A lone arginine sits among acidic residues in a loop of the target, a Halobacterial output domain-containing protein from Halobacteria. That loop, the end of the helix before it and nearby strands and loops form the site for an antibody Fv.

Target sequence: MSSAPTGHGSSTDLVVELVETLEAAGLDRDEYRLYDYVDVEALEQLLTDSNSDIEVRVTVAGVQIAVTPTGVDVLQDGSASTSE

Starting antibody: VH: EVQLLESGGGLVQPGGSLRLSCAASGFTLSDYSMSWVRQAPGKGLEWVSSIRRYGDRIYYADSVKGRFTISRDNSKNTLYLQMNSLRAEDTAVYYCARINNDEGRPGKPMDVWGQGTTVTVSS VL: QAVLTQPASLSASPGASASLTCTLRSGINVGKYMIYWYQQKPGSPPQYLLRYFTDSNKQQGSGVPSRFSGSKDASANAGILLISGLQSEDEADYYCMIWHSKSYVFGGGTKLTVL

Computed backbone of the complex, before any changes:
Amino acid sequence: MSSAPTGHGSSTDLVVELVETLEAAGLDRDEYRLYDYVDVEALEQLLTDSNSDIEVRVTVAGVQIAVTPTGVDVLQDGSASTSE
Amino acid sequence: EVQLLESGGGLVQPGGSLRLSCAASGFTLSDYSMSWVRQAPGKGLEWVSSIRRYGDRIYYADSVKGRFTISRDNSKNTLYLQMNSLRAEDTAVYYCARINNDEGRPGKPMDVWGQGTTVTVSS
Amino acid sequence: QAVLTQPASLSASPGASASLTCTLRSGINVGKYMIYWYQQKPGSPPQYLLRYFTDSNKQQGSGVPSRFSGSKDASANAGILLISGLQSEDEADYYCMIWHSKSYVFGGGTKLTVL
Repeated sequence: MSSAPTGHGSSTDLVVELVETLEAAGLDRDEYRLYDYVDVEALEQLLTDSNSDIEVRVTVAGVQIAVTPTGVDVLQDGSASTSE
Repeated sequence: EVQLLESGGGLVQPGGSLRLSCAASGFTLSDYSMSWVRQAPGKGLEWVSSIRRYGDRIYYADSVKGRFTISRDNSKNTLYLQMNSLRAEDTAVYYCARINNDEGRPGKPMDVWGQGTTVTVSS
Repeated sequence: QAVLTQPASLSASPGASASLTCTLRSGINVGKYMIYWYQQKPGSPPQYLLRYFTDSNKQQGSGVPSRFSGSKDASANAGILLISGLQSEDEADYYCMIWHSKSYVFGGGTKLTVL
């Protein structure tokens, strides 16, 4: 593995991406503490130890997100993650 | 009735200073995040600054950072914008806006706006 | 490059529909953003219209007629404000807004003319 880690591959970069994803979706960072919902270091280790096939779903203050090695997305019930 | 009323605009020379006030009525200002938004003559809306409720997080547009200071006085239910080192490009109508804190739902729109106060920076 | 781009003007006839676009900069994915819309009539402050994230996560502003609706066009990387059944009072400037990089960012605005 010769490439530098992506923003998904370090705990600091993952925290920033999680917070920015939630803020873009309208969740004010003043209304939650990320540590109450997710162990970011454990999540980062899980994503780093797996290939691109893993998706971890976390609910932060009522907002459901999907975290993969390639990115963070906000989920909607019933259809967001299903391939046709 | 929920209202916002801006004051303190006027004519000022480049390099000068001005303090805008935004008096809130019908709600407790410290329960809400608040913004200043400006609009130059014939131009679009430009966000200037926001202060989160409880007063501990403040954001500025890059164009005003280091020159403008947002603050509030809870005892007077009033939001302020201190503007220093004013430039011609700061000429605009300045609006005060309330950010609605709808608990349990993402999305925090600017739902109440004042009528604006005009700032003119001219030699 | 501007974060949000709106066409400067759009004209439509009374009774028709107008589709106002708010295109995000390349590399900023519209699917990840709550899109807020505001209306501004001459001489007046802006008024909040609605916000849209998905069909299950949206909100109409208080008193805003249901003929105003939001959507997204993922292929165009754009938020959409649809105004159906256009009326003369819909003639106004329309702004989109997002929260991006610790900033509220407005589009440049679209002047809608109803002819």

Every structure described here, and every gain, loss or tie, comes from computation rather than measurement. Residues are numbered sequentially along each chain, not by an antibody scheme. Each mutant is made from the best design so far, called the parent, and compared with it.

The first mutant carries light-chain M34W, in CDR-L1. The methionine rests against target A25, and its backbone hydrogen-bonds to that of target A24. My guess from the modelling is that M34W weakens binding, so the parent stays. The mutant cannot be placed reliably on the target, leaving its contacts unknown. A rigid indole may be too bulky where the backbones approach so closely.

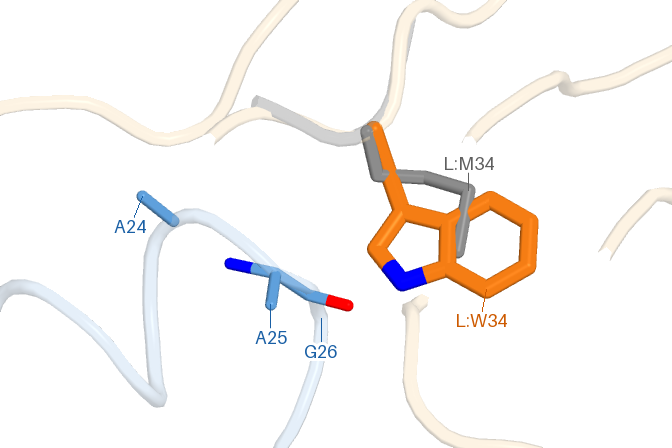
Light-chain M34W is laid onto the parent's pose beside target A24, A25 and G26, with the old side chain gray, the new one orange and target residues blue. Each close-up shows one of several predicted models, with close polar atoms joined by dashes; the text follows the consensus of the predictions, so the two can differ.

The binder is next altered by heavy-chain R105Q in CDR-H3 and light-chain N29I in CDR-L1, where neither original residue touches the target steadily. Its predicted grip tightens, and both edits are carried forward. The new residues make no steady contact either, but heavy-chain K108 gains a hydrogen bond to the backbone of target G26, and the light-chain G31 backbone bonds to target Q76. The benefit seems indirect and cannot be assigned to either edit alone.

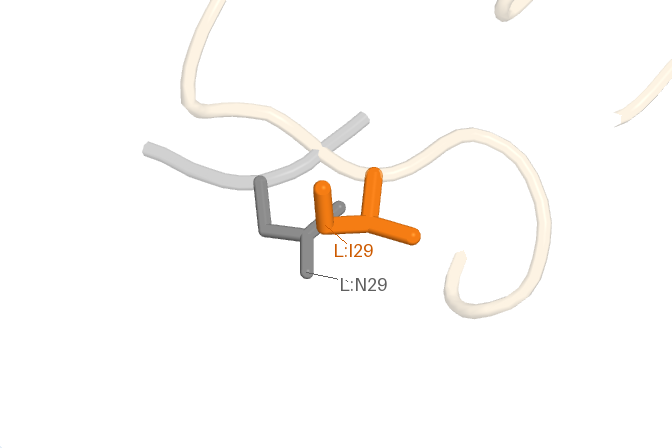
Light-chain N29I is shown, with no target residue near enough to draw.

Heavy-chain R52F replaces a CDR-H2 arginine that lies against target D28 and forms a salt bridge with it. In terms of predicted binding, R52F is an improvement, and this mutant becomes the parent. Phenylalanine keeps the packing without the charge. Heavy-chain R53 regains a salt bridge to target E31, and heavy-chain D56 no longer sits near the like charge of target D30, though heavy-chain K108 loses its new hydrogen bond. A better arrangement of the neighbours may outweigh the losses.

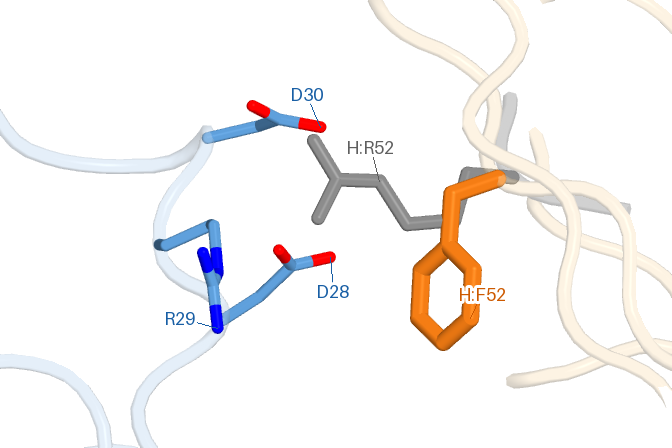
Heavy-chain R52F is shown with target D28, R29 and D30.

Light-chain Y33W enlarges a CDR-L1 ring that leans on target A24. In this mutant, predicted recognition of the target is far poorer than in the parent, so tyrosine stays. Tryptophan still meets the same alanine, and the contacts do not explain the drop. The ring's size or its hydroxyl may matter to the loop's shape.

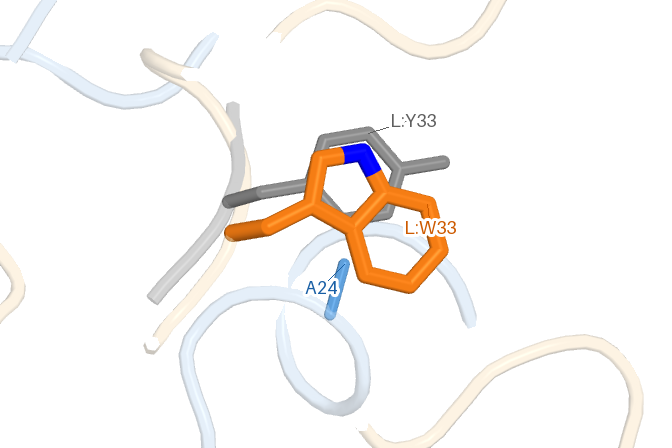
Light-chain Y33W is shown beside target A24.

Heavy-chain N101G removes a CDR-H3 side chain that only grazes target E31. My expectation is that N101G leaves binding about unchanged, and it is not kept. Glycine has no steady contact, and the salt bridge from heavy-chain R53 to target E31 disappears. The tie suggests that the asparagine contributes little.

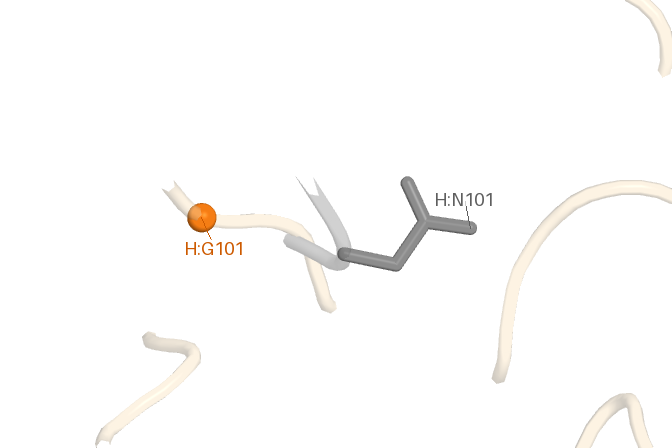
Heavy-chain N101G is shown with the parent laid onto the mutant's pose and no target residue close enough to draw.

Another change to glycine, heavy-chain R57G, alters CDR-H2. In the parent, this arginine forms salt bridges with target D28 and D30 while lying against the like-charged target R29. The modelled grip loosens greatly, and the edit is dropped. Glycine makes no lasting contact, which suggests that attraction to the aspartates is worth much more than any repulsion from the arginine between them.

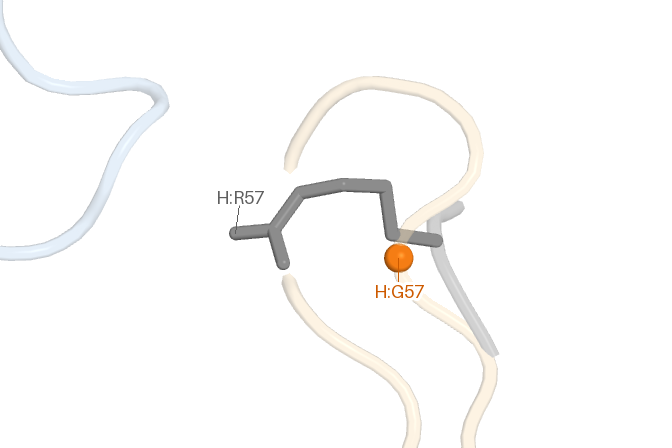
Heavy-chain R57G is shown with the parent laid onto the mutant's pose and no target residue within drawing range.

Light-chain K32Y replaces a CDR-L1 lysine that hydrogen-bonds to the backbone of target V72 and both packs and pairs its charge with target D73. For computed binding, K32Y is neither a clear gain nor a clear loss, so lysine remains. Tyrosine keeps the bond to target V72, hydrogen-bonds to target D73, lies against target D73 and V74, and adds a backbone bond with target A25. These contacts may simply repay the lost salt bridge.

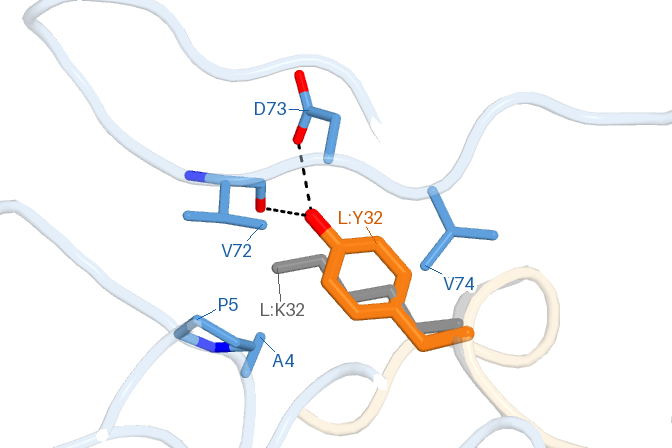
Light-chain K32Y is shown with target A4, P5, V72, D73 and V74.

Heavy-chain N101Q lengthens the asparagine that brushes target E31 by one methylene. In this mutant, predicted recognition improves over the parent, and the edit is kept. Glutamine settles against target E31, and new backbone hydrogen bonds join heavy-chain G104 to target E31 and light-chain K32 to target A25. Heavy-chain K108 moves its salt bridge from target E31 to D28, while light-chain K32 loses its bridge to target D73. Since glycine makes little difference here, added reach is the likely advantage.

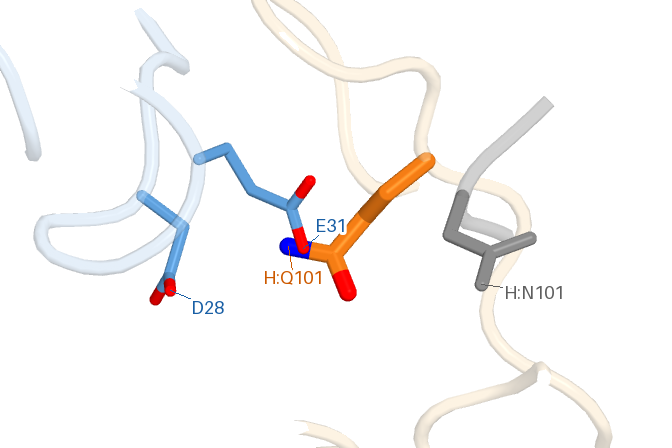
Heavy-chain N101Q is shown with target D28 and E31.

Heavy-chain R53Y and light-chain S56N come together. The CDR-H2 arginine pairs with target E31, and the CDR-L2 serine hydrogen-bonds to target D77 through backbone and side chain. My reading of the prediction is that the pair weakens binding greatly, and neither is kept. Tyrosine finds no steady contact, whereas asparagine bonds to and rests against target D77. The backbone bonds and salt bridge gained with heavy-chain N101Q also vanish. Losing the arginine's charge is a plausible cause, but neither edit is tested alone.

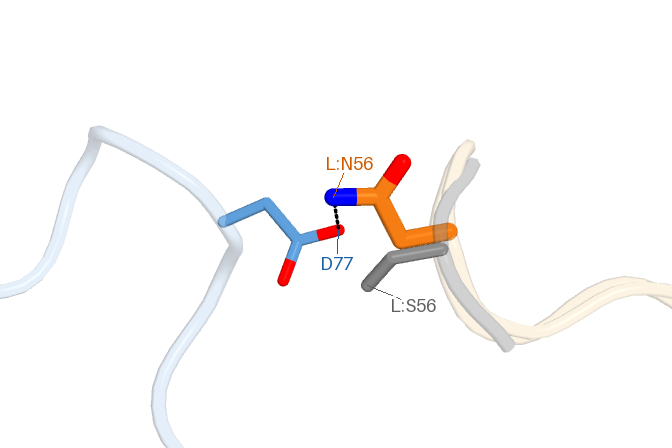
Light-chain S56N is shown beside target D77.

The binder is then altered by light-chain F53L, at a CDR-L2 ring that touches target A25, V63 and V74. Its computed grip tightens, making this mutant the parent. Leucine still meets target A25 and V74 but not V63, and light-chain T54 eases away from target Q76 and D77. Lost contacts do not explain a gain, though a smaller aliphatic side chain may fit this hydrophobic patch with less strain.

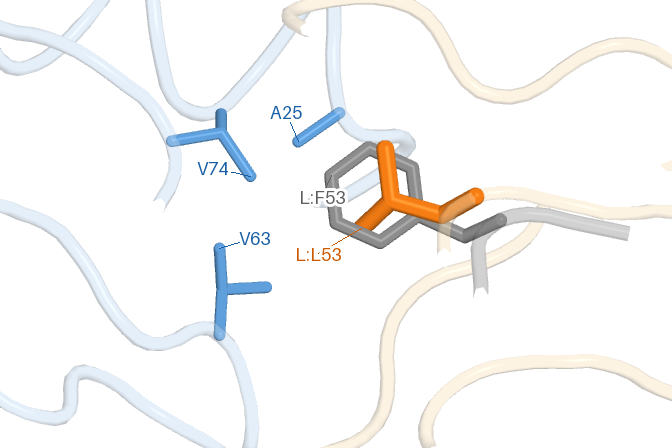
Light-chain F53L is shown with target A25, V63 and V74.

Heavy-chain R57Q and light-chain K32D change two basic residues. In the parent, the arginine pairs with target D28 and D30, and the lysine again pairs with target D73. In terms of predicted binding, the combination is a large step backward and is discarded. No reliable pose emerges. Removing a positive charge at one acidic patch and reversing another at a second probably spoils the electrostatic match, though each edit's share is unknown.

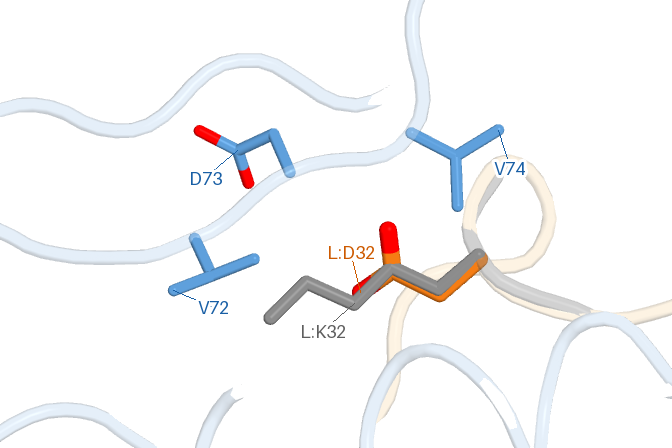
Light-chain K32D is laid onto the parent's pose near target V72, D73 and V74.

Light-chain T54L enlarges a CDR-L2 residue that skims target L75, Q76 and D77. In this mutant, modelled recognition roughly equals the parent's, so threonine stays. Leucine presses against target Q76 and D77, while light-chain K32 loses its packing with target D73. A hydrophobic group probably earns little against such polar partners.

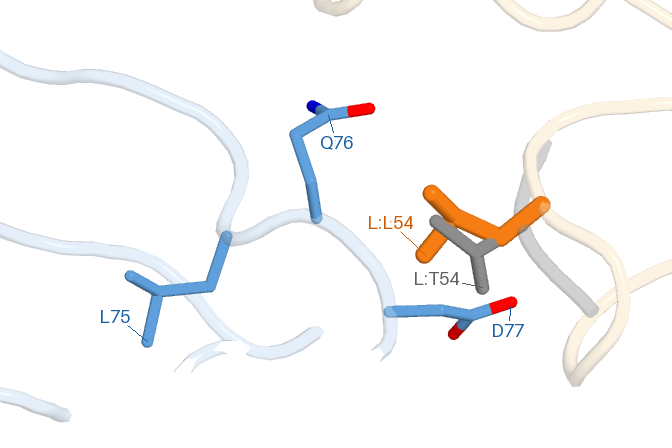
Light-chain T54L is shown with target L75, Q76 and D77.

Light-chain M34V and Y36A shrink two CDR-L1 residues: the methionine beside target A24 and A25, and a tyrosine that just reaches target G26. I expect the pair to weaken binding, and the parent stands. Valine preserves the methionine's contacts and also meets target G26, but alanine has no steady partner. Heavy-chain Q101 slips off target E31 as heavy-chain K108 closes on target D28. The larger residues may support neighbouring loops, but their effects cannot be separated.

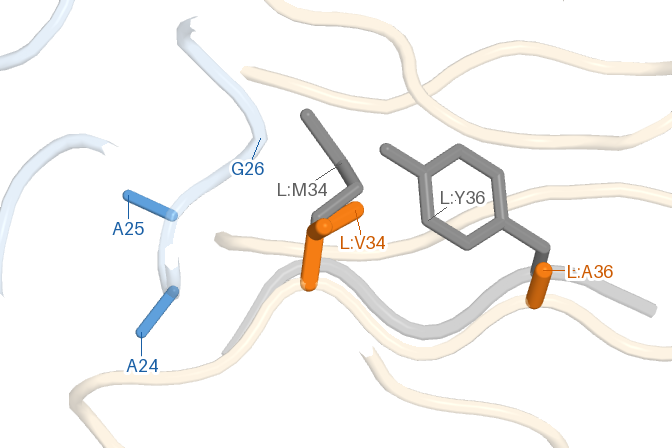
Light-chain M34V and Y36A are shown with target A24, A25 and G26.

Light-chain D55E alters a CDR-L2 aspartate whose backbone hydrogen-bonds to target D77, with their negative charges close together. The predicted grip stays much as it was, and the edit is not adopted. Glutamate keeps the bond, adds packing and avoids the close approach of charges, suggesting that this repulsion costs little.

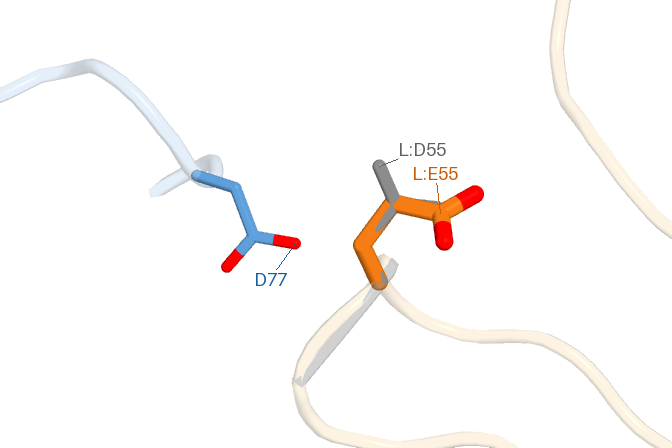
Light-chain D55E is shown beside target D77.

Heavy-chain Y54K and G107K introduce two lysines. The CDR-H2 tyrosine lies across target D30 and E31, and the CDR-H3 glycine shares a backbone hydrogen bond with target G26. In terms of computed binding, the pair is about level with the parent, which is retained. Those contacts persist and heavy-chain K54 adds a salt bridge to target E31, but heavy-chain K108 loses its bridge to target D28 and heavy-chain P106 leaves target V63. Gains and losses may cancel.

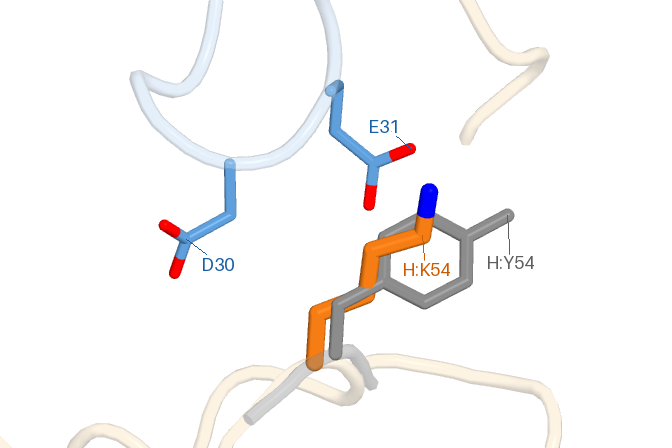
Heavy-chain Y54K is shown with target D30 and E31.

The best design combines heavy-chain R52F, N101Q and R105Q with light-chain N29I and F53L. It is predicted to bind far better than the start, and its interface is modelled with confidence.

Final antibody: VH: EVQLLESGGGLVQPGGSLRLSCAASGFTLSDYSMSWVRQAPGKGLEWVSSIFRYGDRIYYADSVKGRFTISRDNSKNTLYLQMNSLRAEDTAVYYCARINQDEGQPGKPMDVWGQGTTVTVSS VL: QAVLTQPASLSASPGASASLTCTLRSGIIVGKYMIYWYQQKPGSPPQYLLRYLTDSNKQQGSGVPSRFSGSKDASANAGILLISGLQSEDEADYYCMIWHSKSYVFGGGTKLTVL

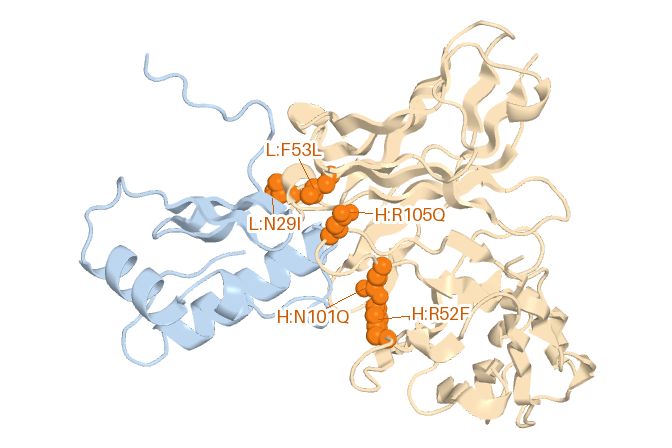
The final complex is shown with the target pale blue, the binder pale orange and the side chains that differ from the start as orange spheres.

At the target's acidic loop, the predictions favor well-placed positive charges: heavy-chain R57 facing target D28 and D30, probably helped by heavy-chain R53 at target E31 and heavy-chain K108 at target D28. Beside them they favor uncharged packing, from heavy-chain F52 on target D28 and heavy-chain Q101 on target E31.

Around target A24, A25 and V74, they favor light-chain Y33, M34 and the modestly sized L53, with backbone bonds from light-chain M34 to target A24 and heavy-chain G107 to target G26. Light-chain position 32 accepts lysine or tyrosine opposite target D73, and the polar edge at target Q76 and D77 tolerates light-chain T54L or D55E without rewarding either.

The predictions argue against tryptophan at light-chain 33 or 34, shrinking light-chain 34 and 36 together, and removing the arginine at heavy-chain 57. Tyrosine at heavy-chain 53 and aspartate at light-chain 32 are also suspect, though each appears only alongside another edit. Extra charge or extra contacts alone do not ensure better predicted binding.